Scientist: The target is a multi-ubiquitin domain-containing protein from Bradyrhizobium.

Target sequence: MTSQAIEDTEKKPDDHGKDFVEVSIDGKPKSIHRGSYTLPDLKQALGVDASLDLDVIEKDGAFHTIGDNERTTVKEGEKFISHVKKGGSS

Starting minibinder: HNNFSKEEKKAIKEILEIINAILMIIINMLFYELGEAEEKEKAGKNAKKAKKKRKRLRKKLQIVFKIYFRLADIYFELEAQ

Predicted complex (target, then binder):
């Protein structure tokens, strides 16, 4: 019964730069937290309007549009492009 | 004693900014056309022709993306040096 239910919140503020990485959005550099993002969170971090599509660009210029349910791991040097038109419906 | 003055670097960066804006317009136009081709392909009418156009548009986009990011790298190198 005398269990320690206190969660360990070891907060050691470090001034390491490891929590932020530089990425590219529409050709401009931006510093955001590294890690795994949902698409809405990634758009918000990059300053991309929610109505736009967001693409990840690979080293050879190949690209893919990030899906609504796709998680993206952001690391140093990722390149993103935003664009209009998510696909038509009449 | 520099090969490029600060004024010359600024002029080059301004030209790259204009080219970047034009490329973004081209990228968005290509994505619009790609979306149209994808819709025609799914609708089934002339699906083979639409599929061929989709593949051509994706290849054009890949080439444009290579150019776009290479110009952006040059811009940032000029800003750092």
């Amino acid at each position: 019964m005398t269990s320690q239910a206190i969660e360990d919140t070891e907060k050691k503020p470090d001034d390491h730069g490891k929590d932020f990485v530089e990425v590219s959005i529409d050709g401009k550099p931006k510093s955001i937290h590294r890690g795994s993002y949902t698409l809405p969170d990634l758009k918000q971090a990059l300053g991309v309007d929610a109505s736009l599509d967001l693409d990840v660009i690979e080293k050879d210029g190949a690209f893919h549009t990030i899906g609504d349910n796709e998680r993206t791991t952001v690391k140093e040097g990722e390149k993103f492009i935003s664009h209009v038109k998510k696909g038509g419906s009449s | 004693h520099n090969n490029f003055s600060k004024e010359e670097k600024k002029a080059i960066k301004e030209i790259l900014e204009i080219i970047n804006a034009i490329l973004m317009i081209i990228i968005n136009m290509l994505f619009y056309e790609l979306g149209e081709a994808e819709e025609k392909e799914k609708a089934g009418k002339n699906a083979k022709k639409a599929k061929k156009k989709r593949k051509r548009l994706r290849k054009k986009l890949q080439i444009v993306f290579k150019i776009y990011f290479r110009l952006a790298d040059i811009y940032f190198e000029l800003e750092a040096q």

Colleague: The structures and binding effects are all computed rather than measured, so they may be mistaken.

Scientist: What does F31I do in the binder's first helix?

Colleague: Predicted binding is essentially unchanged. F31 lies against target D55, F63 and H83, whereas isoleucine keeps H83 and meets K86. The pose shifts, with gains and losses elsewhere that may balance out. The starting design remains the reference, which is replaced only when a variant outperforms it.

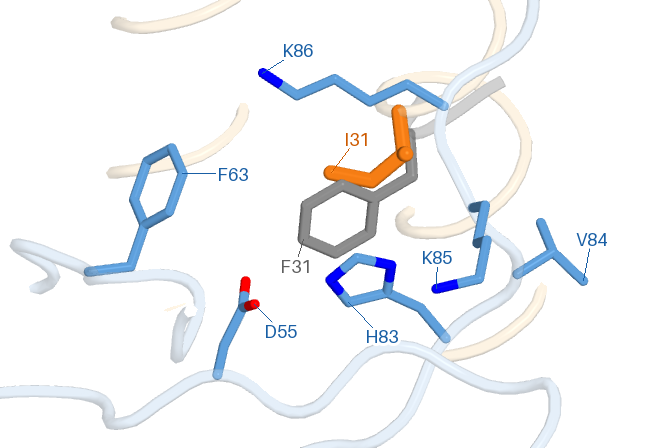
F31I is shown near target D55, F63, H83 and K86, with the old side chain gray, the new one orange and target residues blue. Dashes in these pictures mark polar contacts in a single prediction; the text goes by what most predictions agree on, which may be fewer bonds.

Scientist: And F65K, in the second helix?

Colleague: That variant is predicted to bind far more weakly. F65 covers a hydrophobic patch formed by target I57, F63 and I81. No reliable pose emerges with lysine, plausibly because this patch is a costly place to bury a charge.

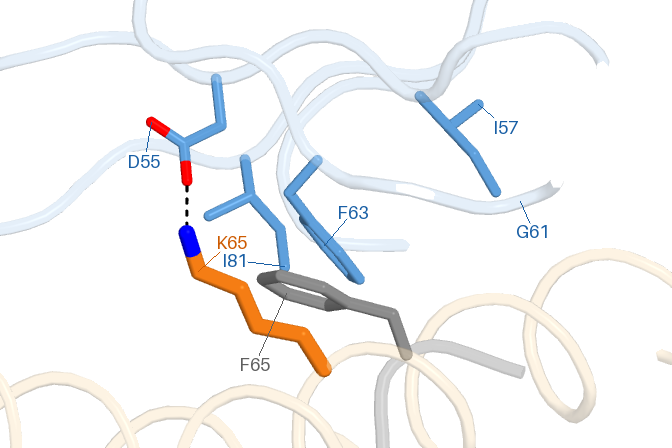
F65K is shown with target I57, F63 and I81.

Scientist: How does R58W fare?

Colleague: It underperforms in silico. Binder R58 rests against target F63 and hydrogen-bonds to its backbone. The tryptophan variant cannot be placed with confidence, so a poor fit of the bulky ring is only a guess.

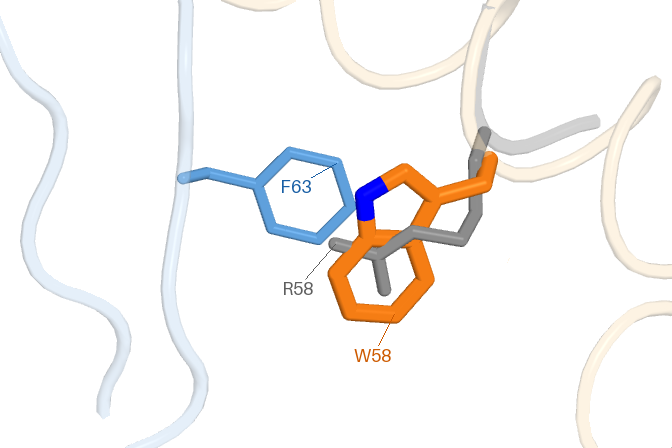
R58W is shown beside target F63.

Scientist: What about R58E at the same position?

Colleague: It is predicted to be neutral. Glutamate loses the hydrogen bond and only grazes target F63, while binder N28 and Y32 gain contacts elsewhere. The arginine's bond therefore seems dispensable, and its loss alone is unlikely to explain the tryptophan result.

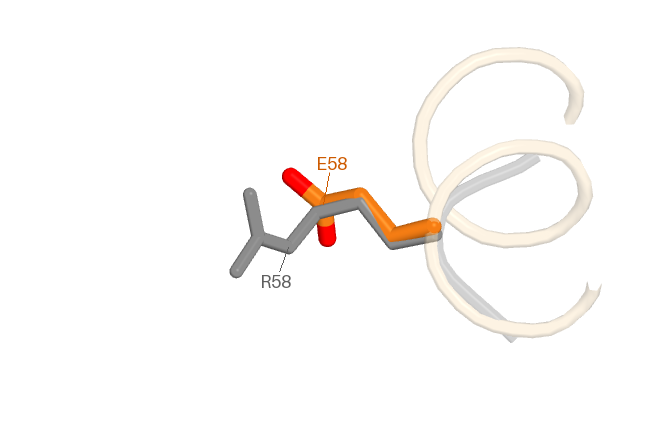
R58E is shown with the old binder laid onto the new pose.

Scientist: Back in the first helix, what happens with Y32M?

Colleague: Predicted binding stays about the same. Neither tyrosine nor methionine holds a consistent contact with the target, so there is apparently little to lose or gain.

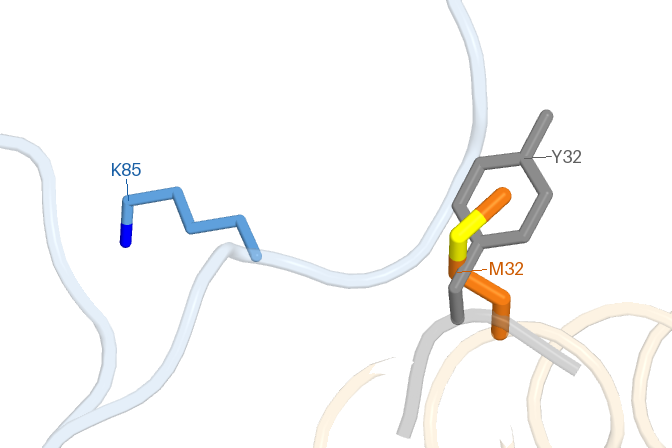
Y32M is shown near target K85.

Scientist: And with a charge there, Y32R?

Colleague: This is also predicted to be neutral. Arginine brushes target V84, where tyrosine has no lasting partner, and binder M24 gains contacts with target D26 and I81. These additions bring no evident advantage.

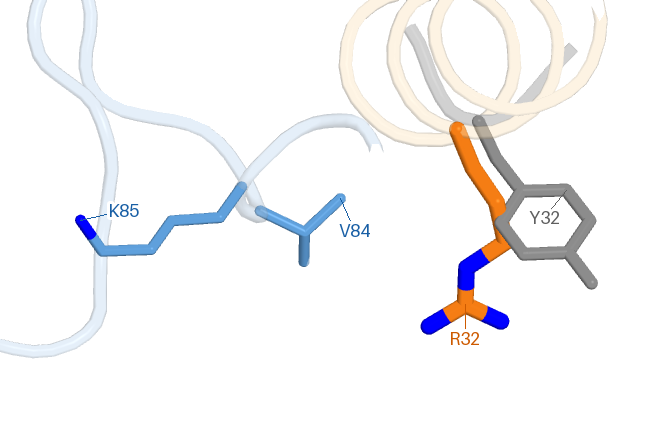
Y32R is shown with target V84 and K85.

Scientist: How does F31V compare with the reference?

Colleague: It performs about equally in silico. Like isoleucine, valine gives up target D55 and F63, retains H83 and picks up K86. Binder E38 also meets that lysine, which may help offset the missing ring. F31 stays.

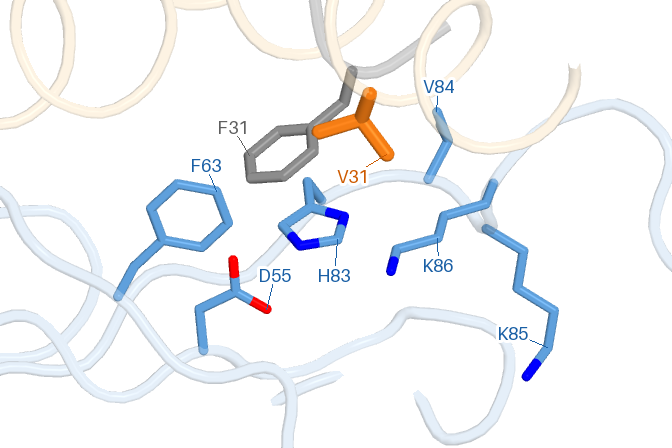
F31V is shown with target D55, F63, H83 and K86.

Scientist: What does F69R do in the second helix?

Colleague: It leaves predicted binding roughly unchanged. F69 sits against target I57 and K79. Arginine keeps both, reaches E58 and K59, and hydrogen-bonds to the I57 backbone. However, binder R58 and Y68 each lose a bond to the target backbone, amid other rearrangements, so this looks like an even trade.

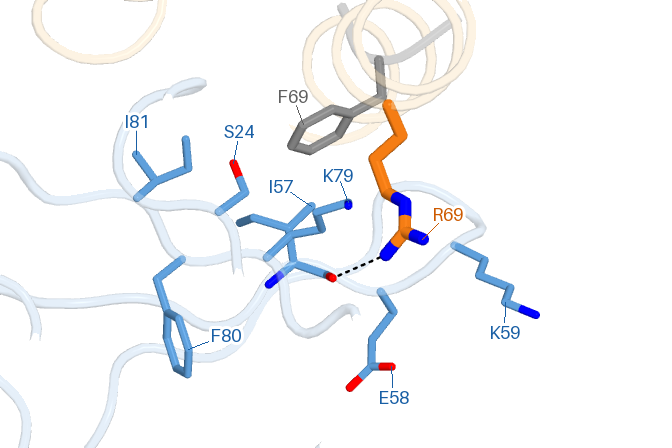
F69R is shown with target I57, E58, K59 and K79.

Scientist: And L61K?

Colleague: Predicted binding is sharply reduced. Binder L61 lies against target F63, and the lysine variant has no dependable pose. As at binder position 65, the likely problem is a charge where the target offers a nonpolar surface.

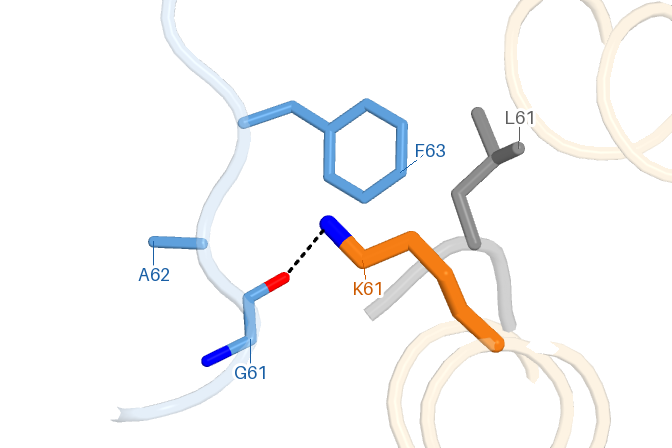
L61K is shown with target G61, A62 and F63.

Scientist: What comes of F76Y?

Colleague: It outperforms the reference in silico and takes its place. Near the end of the second helix, F76 touches target G27, K28 and P29, while tyrosine keeps just P29. Its hydroxyl shows no hydrogen bond to the target, so the contacts do not explain the gain.

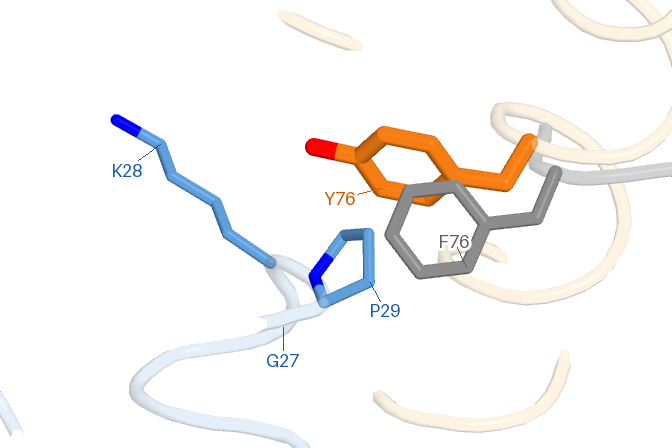
F76Y is shown with target G27, K28 and P29.

Scientist: With Y76 carried forward, what does F69M do?

Colleague: It is predicted to be neutral. In this reference, F69 contacts target I57, K79 and I81, and methionine retains the first two. Binder E38 also gains a salt bridge to target K86. A flexible hydrophobic chain seems an adequate stand-in for the ring.

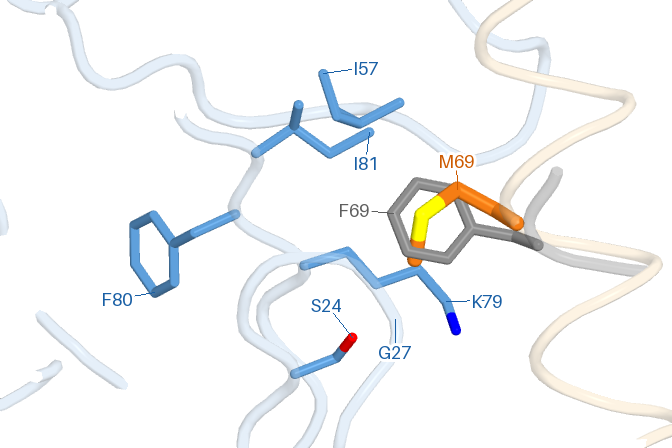
F69M is shown with target I57, K79 and I81.

Scientist: How about F31N?

Colleague: The variant is predicted to bind more weakly. Of the ring's target partners, D55, F63 and H83, asparagine keeps only H83, although binder E38 gains a salt bridge to target K86. A small polar amide probably replaces the ring's broad packing surface poorly.

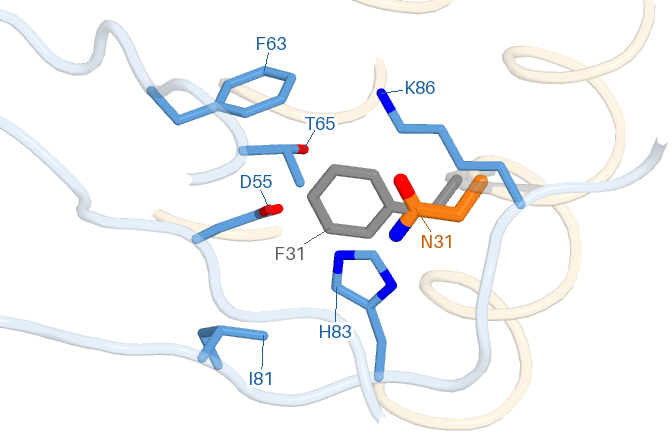
F31N is shown with target D55, F63 and H83.

Scientist: One helical turn earlier, what does N28D do?

Colleague: It reduces predicted binding. In the reference, N28 skims target S82, H83 and V84, while aspartate makes no persistent contact. Aspartate adds a charge and lacks the amide's hydrogen-bond donor, which may suit the nearby backbone carbonyls poorly.

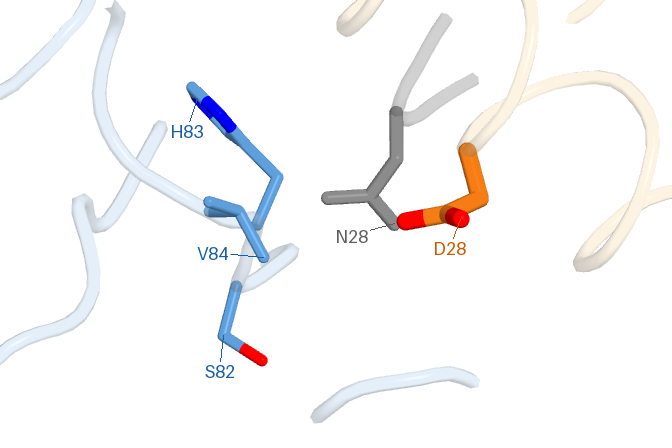
N28D is shown with target S82, H83 and V84.

Scientist: What is the effect of E36A?

Colleague: Predicted binding is about unchanged. Binder E36 has only a glancing contact with target K86, and alanine has no stable one. Despite their opposite charges, that glutamate and lysine seem to contribute little as a pair.

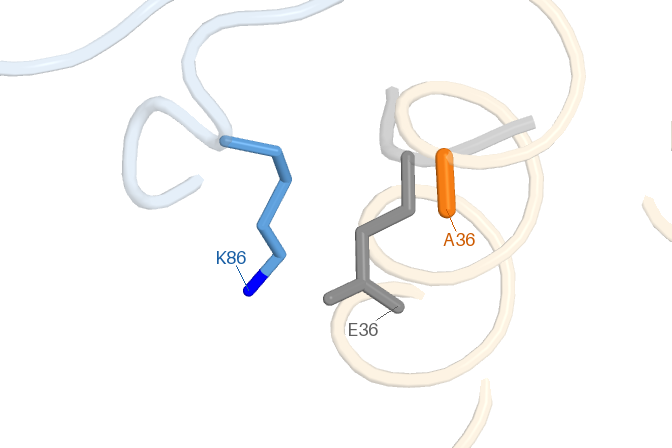
E36A is shown near target K86.

Scientist: And next door, G35H?

Colleague: It roughly matches the reference in silico. Histidine settles against target K86, which glycine scarcely reaches. There appears to be room for a side chain, but contact with this loop lysine earns no clear benefit.

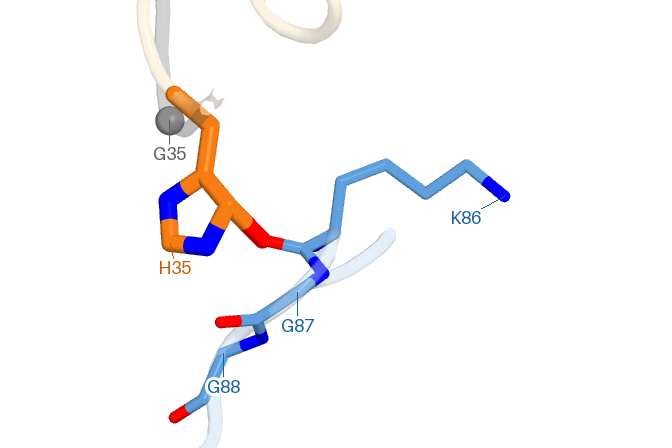
G35H is shown with target K86, G87 and G88.

Scientist: How does L61V turn out?

Colleague: It is predicted to be deleterious. Valine still touches target F63, but other contacts rearrange, with binder F31 losing target D55 and binder K66 losing target D60. Being nonpolar is apparently not enough here. Leucine's longer reach may matter, and beta-branched valine is also less suited to a helix.

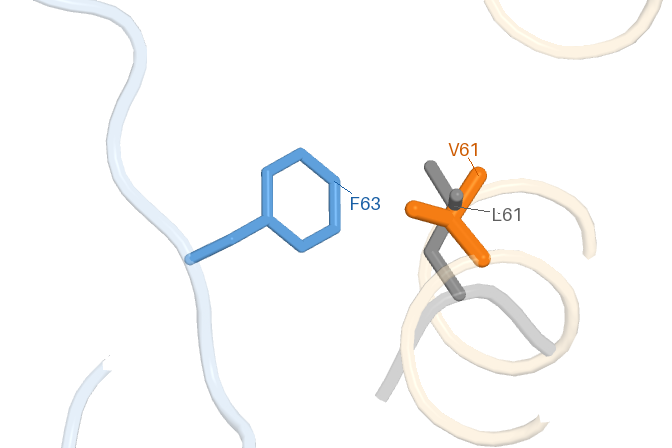
L61V is shown beside target F63.

Scientist: What about L34F in the first helix?

Colleague: It underperforms in silico. Both leucine and phenylalanine lie against target F63, so the contacts give no clear reason. The larger, stiffer ring may fit less well around a residue that binder F31, L61 and F65 also touch.

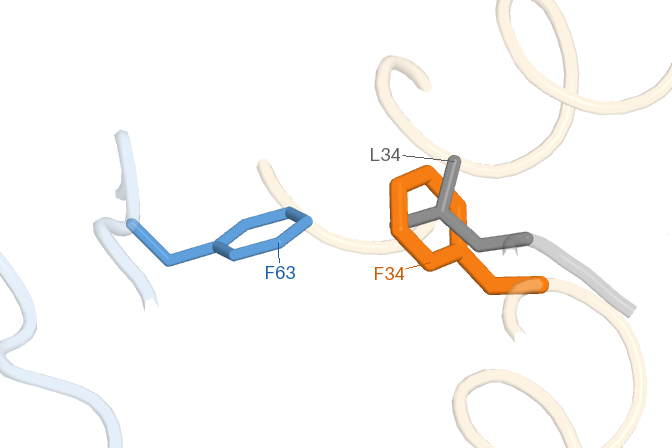
L34F is shown beside target F63.

Scientist: What does N28Q do?

Colleague: Predicted binding is greatly improved, and this variant becomes the reference. Where asparagine only skims the target, glutamine hydrogen-bonds to the backbone of target S82 and rests against H83. Its extra methylene plausibly brings the neutral amide within comfortable reach of that strand.

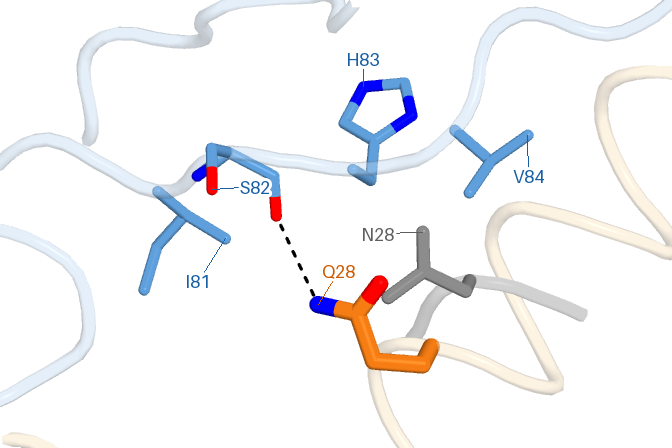
N28Q is shown with target S82, H83 and V84.

Scientist: How does F31V fare with Q28 and Y76 in place?

Colleague: Now it is predicted to bind much more weakly. Valine keeps target H83 and loses D55 and F63, this time without gaining K86. Contacts around binder Y68 also shift. The same substitution is neutral in the starting design, so perhaps this reference is less able to compensate for the missing ring.

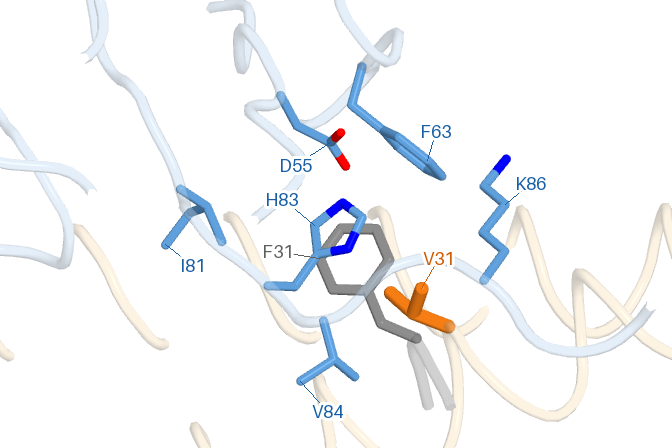
F31V is shown with target D55, F63, H83 and K86.

Scientist: Which design comes out best overall?

Colleague: The one carrying F76Y and N28Q, which is predicted to bind far more tightly than the start.

Final sequence: HNNFSKEEKKAIKEILEIINAILMIIIQMLFYELGEAEEKEKAGKNAKKAKKKRKRLRKKLQIVFKIYFRLADIYYELEAQ

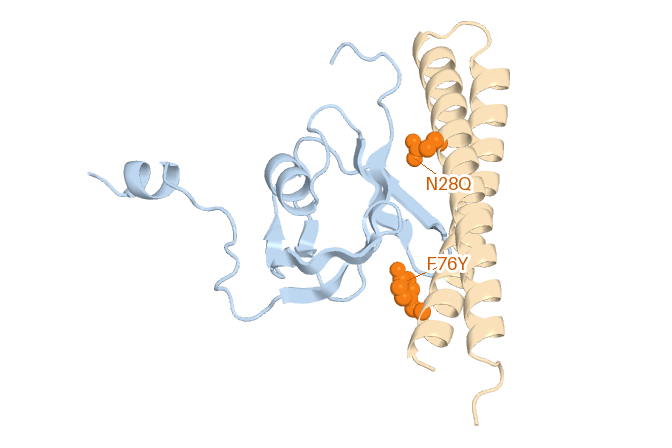
The final complex is shown with the target pale blue, the binder pale orange and the side chains from N28Q and F76Y as orange spheres.

Scientist: So what does this target want from a binder?

Colleague: The predictions favor well-fitted hydrophobic side chains over the target's strand residues I57, F63 and I81. Binder F31, L34, L61 and F65 gather around target F63, while F65 and F69 cover target I57 and I81. Shape seems to count, since leucine is preferred to phenylalanine at binder position 34 and to valine at 61. Phenylalanine is the safest choice at 31, where tolerance of a smaller residue depends on the rest of the sequence.

Beside that core, they favor glutamine at binder position 28, a neutral amide long enough to reach the backbone of target S82, and tyrosine at 76 near target P29, though its advantage is unexplained. Binder positions 32, 35, 36 and 69 accept the substitutions tried, and added contacts alone do not ensure better predicted binding.

Above all, the predictions argue against lysine at binder position 61 or 65, and against valine at 31 once Q28 and Y76 are present. They also disfavor aspartate at 28, asparagine at 31 and tryptophan at 58, where either arginine or glutamate serves.